Interviewer: The target is an inosine/xanthosine triphosphatase from Alteromonadaceae: MTKNRSTSSLIVAVASANPVKINAAKEAFSLVFNRSVELITIDVDSGVSNQPMNFEETHLGANNRVDRAIESQQADYYIAFEGGVDVFSDGPKTFAVICISNGKDRVFGQSATLPLPMRVYENLQNGIELGCAMDELFNTVNIKQKGGAIGQLTDGLETRMSIYKSATILALSRFVNADLFE

The starting design is a 63-residue minibinder: MNFDDYSDDEIAEMKKDPDLRIVLESFEEGAEGFTPDMTMRDLIEIYLFDLDPAEALRRRAAQ

Where does it sit?

Designer: Across target loops carrying Ser16 to Asn18 and Lys146 to Gly148, and neighbouring helices carrying Pro19, Lys21, Asp135, Lys144 and Arg160. All structures and outcomes here are computed predictions, and real binding may differ. Each candidate is compared with the parent, the best design so far.

Interviewer: What happens with Tyr47Ala and Pro53Trp?

Designer: The candidate underperforms in silico. In the parent, Tyr47 in helix 3 lies against target Gly147, and Pro53 in helix 4 against target Ala17. The mutant cannot be placed reliably, so either the missing ring or the added bulk could be responsible.

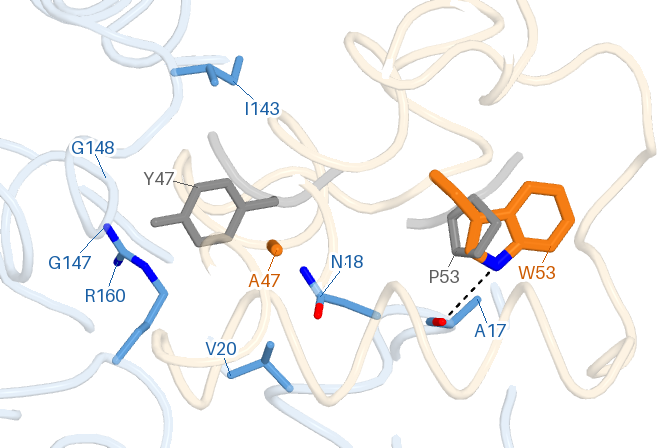
Tyr47Ala and Pro53Trp near target Ala17, Gly147 and Arg160, with old side chains gray, new ones orange and target residues blue. Each close-up shows one of several predicted models, with close polar atoms joined by dashes; the text follows the consensus of the predictions, so the two can differ.

Interviewer: And Ile46Tyr with Glu55Arg?

Designer: The modelled interface deteriorates sharply, leaving no trustworthy placement. Binder Ile46 only grazes target Asn18 and Pro19, and binder Glu55 hardly reaches target Asn50. Such faint contacts don't explain so large a loss.

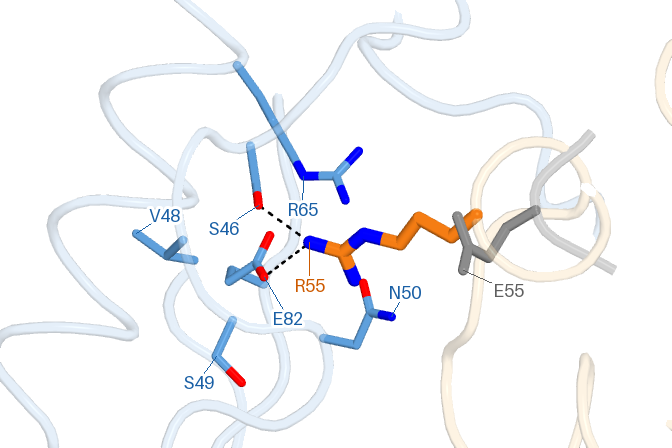
Glu55Arg near target Asn50, Arg65 and Glu82.

Interviewer: How about Glu13Met with Pro18Glu?

Designer: The result is essentially unchanged. In helix 1, methionine gives up the contact binder Glu13 makes with target Lys144. In helix 2, Pro18 simply rests on target Thr159, whereas glutamate hydrogen-bonds to it and reaches target Met161. Gain and loss may cancel, and the parent stays.

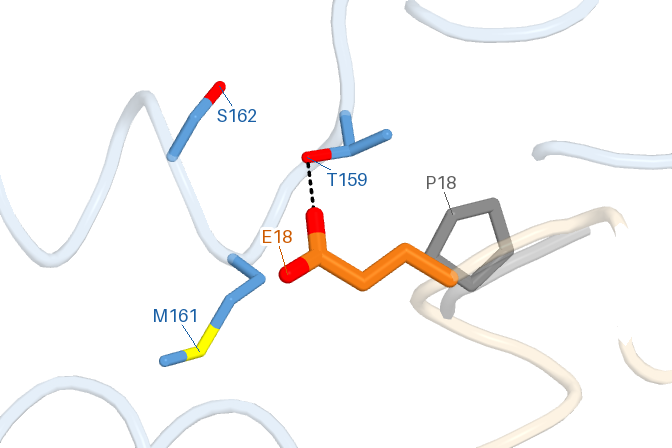
Pro18Glu beside target Thr159, Met161 and Ser162.

Interviewer: What do Asp19His and Asp50Glu do?

Designer: Together they underperform badly in silico. Binder Asp19, in helix 2, hydrogen-bonds to the backbone of target Arg160 and Met161. Binder Asp50, in the loop after helix 3, forms salt bridges with target Lys21 and Arg160 and a hydrogen bond with Tyr164. With both altered, the binder's position becomes uncertain, and I can't divide the blame.

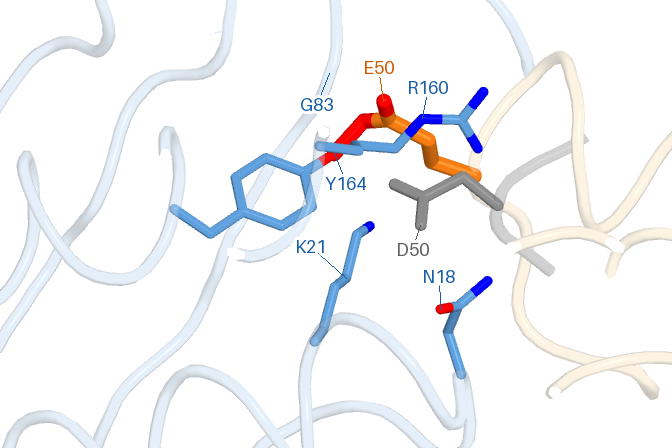
Asp50Glu among target Asn18, Lys21, Arg160 and Tyr164.

Interviewer: Take Leu20Ile with Phe34Ser.

Designer: The modelled interface holds about level. Binder Leu20 just brushes target Ile143, while isoleucine settles against target Gly147. Serine loses the contact that the binder's loop residue Phe34 makes with target Pro19. The binder shifts, so its Tyr47 gains a backbone hydrogen bond to target Asn18 and its Asp50 loses the bridge to target Lys21. Neither mutation is kept.

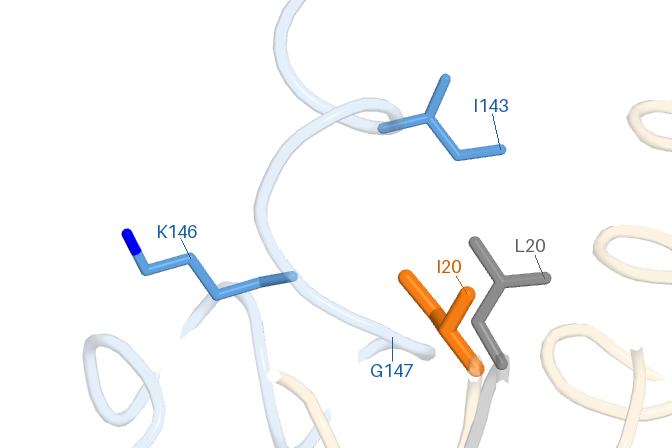
Leu20Ile near target Ile143, Lys146 and Gly147.

Interviewer: What about Asp50Val and Arg59Lys?

Designer: That candidate underperforms by a wide margin in silico, with no dependable pose. Valine cannot replace the binder aspartate's charge pairing with target Lys21 and Arg160. Lysine stays positive, but may not reproduce the salt bridge from Arg59, in helix 4, to target Glu129. Losing the acid seems the harsher change, though it isn't isolated.

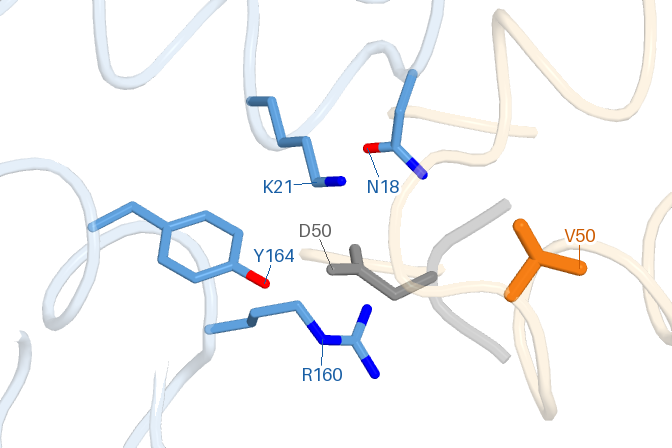
Asp50Val, overlaid on the parent's pose, with target Lys21, Arg160 and Tyr164.

Interviewer: How do Asp19Asn and Phe34Tyr fare?

Designer: The modelled interface deteriorates. Both look conservative, yet the binder's placement becomes doubtful. Asparagine lacks the charge that may strengthen hydrogen bonds to the backbone of target Arg160 and Met161, while tyrosine adds a hydroxyl to the ring that meets target Pro19. Either could matter.

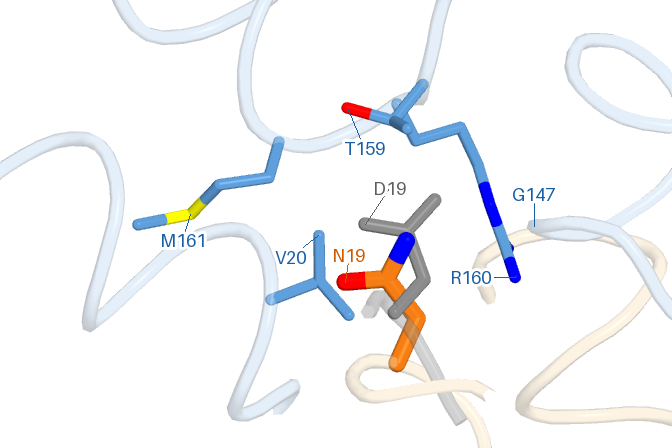
Asp19Asn beside target Thr159, Arg160 and Met161.

Interviewer: And Pro18Glu with Leu20Met?

Designer: This candidate outperforms the parent in silico and replaces it. Binder Glu18 again hydrogen-bonds to target Thr159 and touches Met161, while binder Met20 makes no persistent target contact. Elsewhere, binder Ile46 gains contact with target Pro19, and binder Glu13 leaves target Lys144. The new hydrogen bond plausibly helps, but the same glutamate brought no net gain alongside Glu13Met, so the credit belongs to the pair.

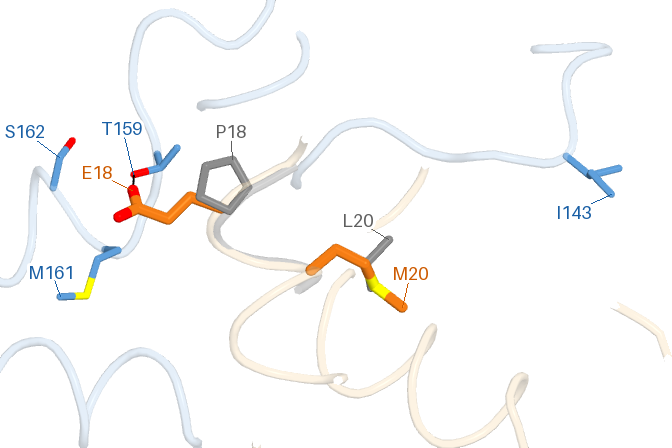
Pro18Glu and Leu20Met with target Ile143, Thr159 and Met161.

Interviewer: What comes of Ile22Thr and Asp52Ser?

Designer: They underperform the new parent in silico. Threonine in helix 2 keeps isoleucine's contacts with target Pro19, Val20, Asn23 and Met161, though it is more polar for a largely hydrophobic patch. In the binder's loop, Asp52 hydrogen-bonds to target Ser16 and the backbone of Ala17 and Asn18, whereas serine merely touches Ala17. Losing that network probably outweighs any relief from removing an acid near target Asp43.

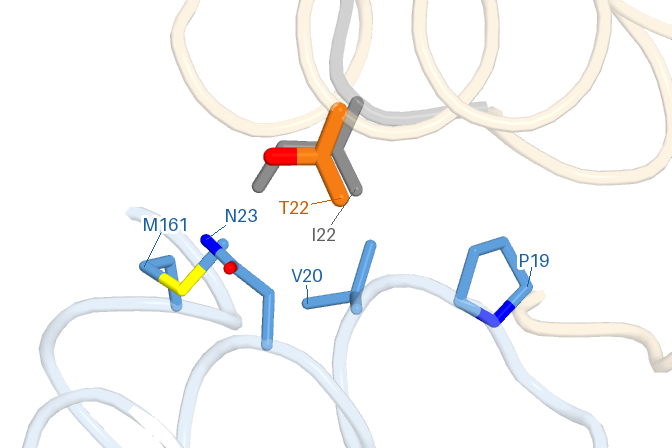
Ile22Thr against target Pro19, Val20, Asn23 and Met161.

Interviewer: Suppose Leu48Tyr goes with Asp50Glu.

Designer: It is roughly a tie, so the parent stays. Leu48, in helix 3, only leans on target Gln145. Tyrosine adds hydrogen bonds to target Gln152 and the Asp135 backbone, and its own backbone bonds to target Arg160. Binder Glu50 keeps target Arg160 and Tyr164 but loses Lys21 and Asn18, perhaps offsetting those gains. Since glutamate is tolerated here, Asp19His becomes the likelier culprit in that earlier pairing.

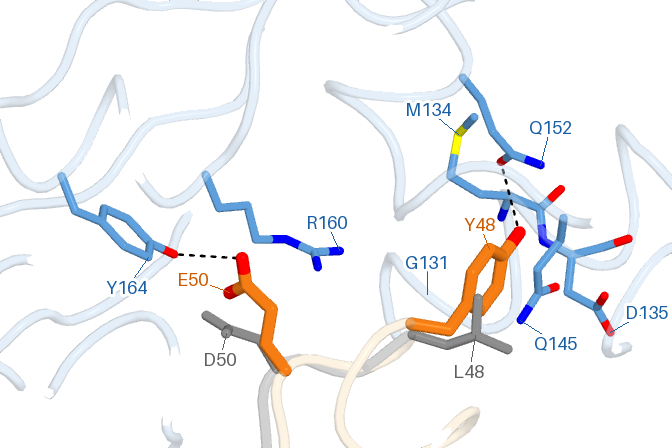
Leu48Tyr and Asp50Glu with target Asp135, Gln152, Arg160 and Tyr164.

Interviewer: What about Ile46Ala with Ala54Asp?

Designer: Here the modelled interface deteriorates. Alanine no longer reaches target Pro19 as binder Ile46 does. Binder Ala54 is at the edge of target Asp43, and aspartate there brings like charges together. Binder Asp50 also loses its bridge to target Lys21, and binder Leu51 its backbone bond to target Asn18. Lost packing and repulsion could both contribute.

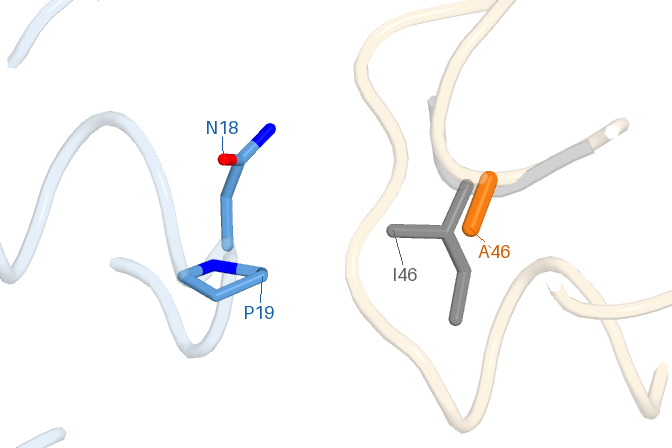
Ile46Ala beside target Asn18 and Pro19.

Interviewer: And Glu18Leu with Asp50Ser?

Designer: In silico, the pair underperforms heavily, and no convincing pose emerges. Leucine's side chain cannot hydrogen-bond to target Thr159 as the binder's glutamate does, and serine cannot form salt bridges with target Lys21 and Arg160. I suspect the missing charge at binder position 50 matters most, as it may with valine.

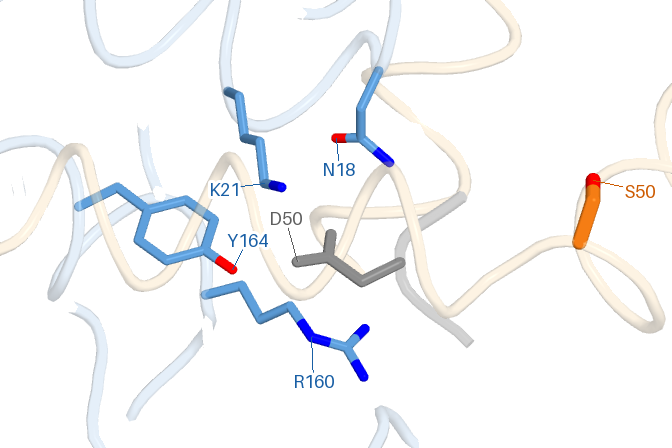
Asp50Ser, overlaid on the parent's pose, with target Asn18, Lys21, Arg160 and Tyr164.

Interviewer: How does Asp19Glu with Asp50Tyr turn out?

Designer: The modelled interface deteriorates severely, and the binder has no reliable position. Glutamate keeps the charge but may be too long for the bonds binder Asp19 makes to the backbone of target Arg160 and Met161. Tyrosine puts a bulky, neutral ring where a small acid pairs with target Lys21 and Arg160.

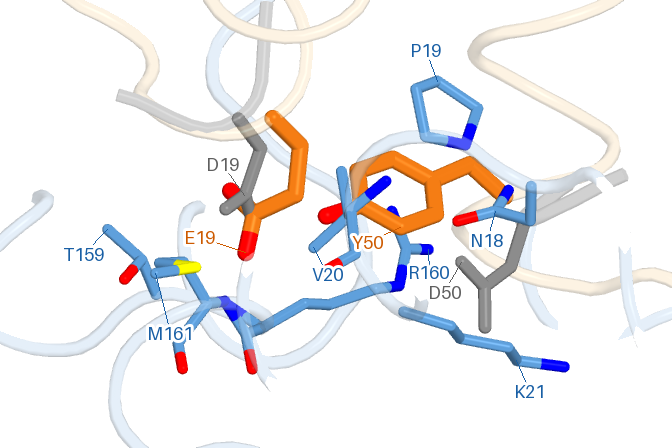
Asp50Tyr and Asp19Glu, overlaid on the parent's pose, with target Lys21, Arg160 and Met161.

Interviewer: What do Tyr6Phe and Leu48Tyr give?

Designer: A candidate that underperforms in silico. The ring at binder position 6, in a loop, moves from target Lys144 to Ile143. Binder Tyr48 now hydrogen-bonds to the backbone of target Gln145, Lys146 and Gly147, and again to Arg160. The pose shifts, with binder Tyr47 leaving target Gly147 for Asn18 and Pro19, and binder Ile46 losing that proline. The new bonds may come at the expense of existing packing.

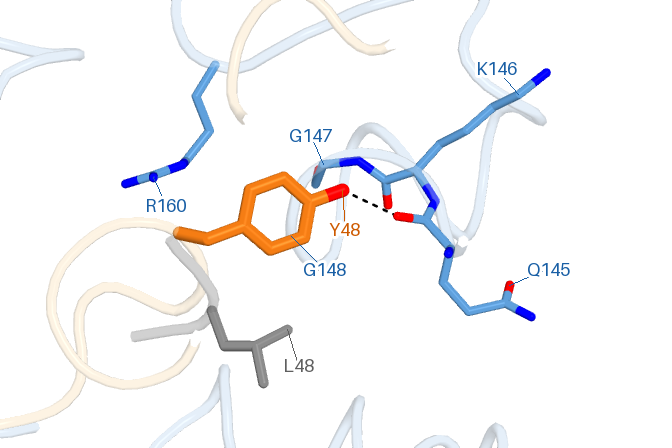
Leu48Tyr near target Gln145, Lys146, Gly147 and Arg160.

Interviewer: Consider Leu51Val with Arg59Ser.

Designer: There is a steep deterioration in the modelled interface, and the pose is uncertain. Binder Leu51 bonds to target Asn18 through its backbone, which valine could still do, although its branching might distort the loop. Serine cannot keep binder Arg59's salt bridge to target Glu129. Either may be the cause.

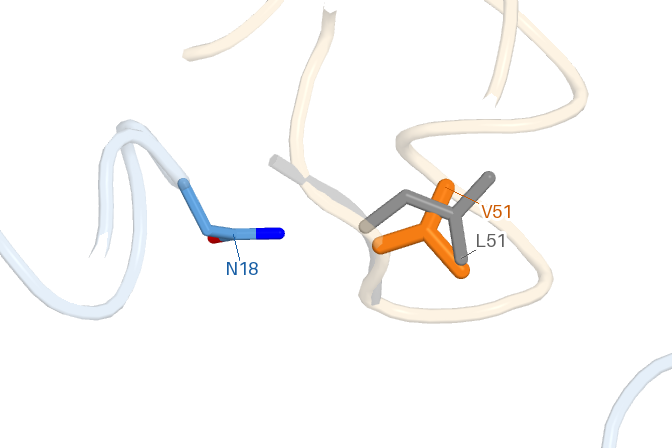
Leu51Val beside target Asn18.

Interviewer: And Glu10Asp with Glu18Pro?

Designer: Against the parent, they underperform in silico. Glu10, in helix 1, forms a salt bridge with target Lys144, which the shorter aspartate scarcely reaches. Proline still touches target Thr159 but loses the hydrogen bond and the Met161 contact. Binder Ile22 also slips off target Asn23, and binder Ile46 off target Pro19. This fits both glutamates being useful for their reach, without separating their effects.

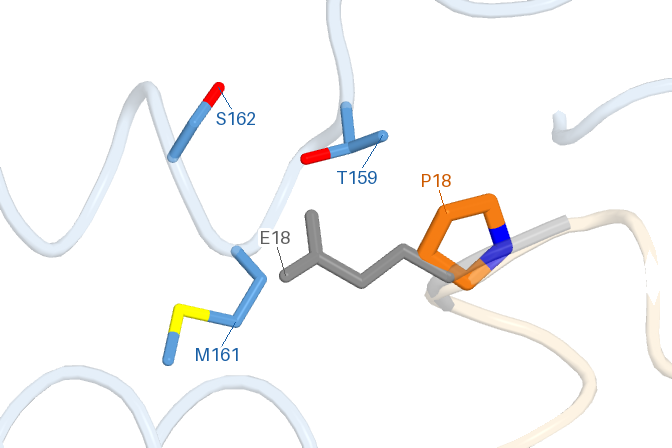
Glu18Pro beside target Thr159, Met161 and Ser162.

Interviewer: What happens with Asp52Trp and Arg59Asn?

Designer: The candidate underperforms drastically in silico and can't be placed with confidence. Tryptophan is unlikely to reproduce binder Asp52's hydrogen bonds along target Ser16 to Asn18, and may crowd that loop. Asparagine removes the binder's positive charge facing target Glu129. Both polar attachments are probably lost together.

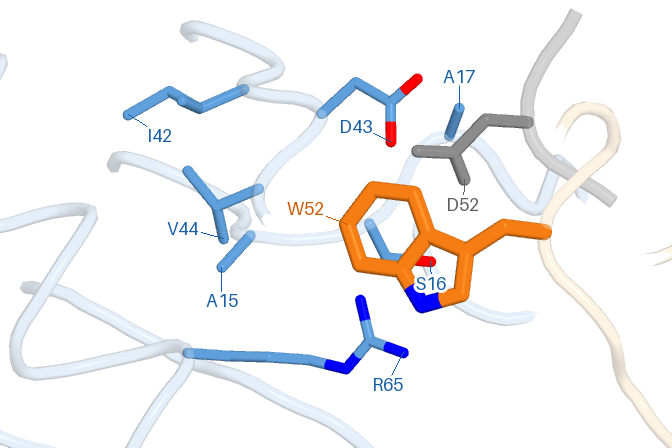
Asp52Trp near target Ser16, Ala17, Asp43 and Arg65.

Interviewer: How about Tyr47Asp with Leu48Gln?

Designer: The modelled interface improves greatly, and this becomes the parent. Binder Tyr47 lies along target Gln145 to Gly147. Aspartate gives that up, keeps the backbone hydrogen bond to target Arg160, and adds a salt bridge to it. Glutamine trades leucine's contact with target Gln145 for one with Lys146, hydrogen-bonds to target Asp135 and the Gly131 backbone, and bonds through its own backbone to Arg160. Binder Phe49 also gains contact with target Glu129. Polar side chains seem to suit this charged patch, though neither mutation appears alone.

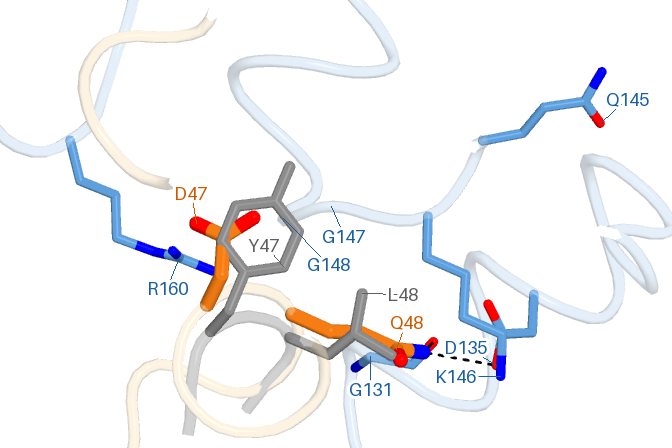
Leu48Gln and Tyr47Asp with target Gly131, Asp135, Lys146 and Arg160.

Interviewer: Which design is best overall?

Designer: That one, carrying Pro18Glu, Leu20Met, Tyr47Asp and Leu48Gln. It far outperforms the start in silico, with a confidently predicted interface.

Its sequence is: MNFDDYSDDEIAEMKKDEDMRIVLESFEEGAEGFTPDMTMRDLIEIDQFDLDPAEALRRRAAQ

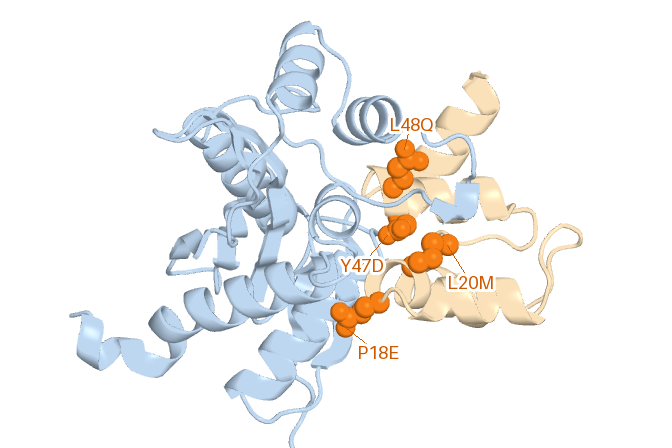
The whole final complex, with the target pale blue, the binder pale orange and side chains that differ from the start as orange spheres.

Interviewer: So what does this target want from a binder?

Designer: The predictions favor acids around target Arg160: binder Asp47 and Asp50 pairing with its charge, and Asp19 bonding to its backbone. Asp50 also reaches target Lys21. They favor binder Asp52 along target Ser16 to Asn18, and glutamine at binder position 48 linking target Gly131 and Asp135.

Around that centre, they favor long polar side chains, with binder Glu10 facing target Lys144, Glu18 facing Thr159 and Arg59 facing Glu129. Hydrophobic packing comes from binder Ile22 and Ile46 on target Pro19, and binder Phe49 on target Gly131 and Cys132. Binder Phe34 touches that proline too, but appears more dispensable.

They argue against replacing binder Asp19, Asp52 or Arg59, putting a neutral residue at position 50, shrinking Ile46, or adding another acid beside target Asp43. Because every candidate changes a pair of positions, each of these single-residue preferences remains an inference.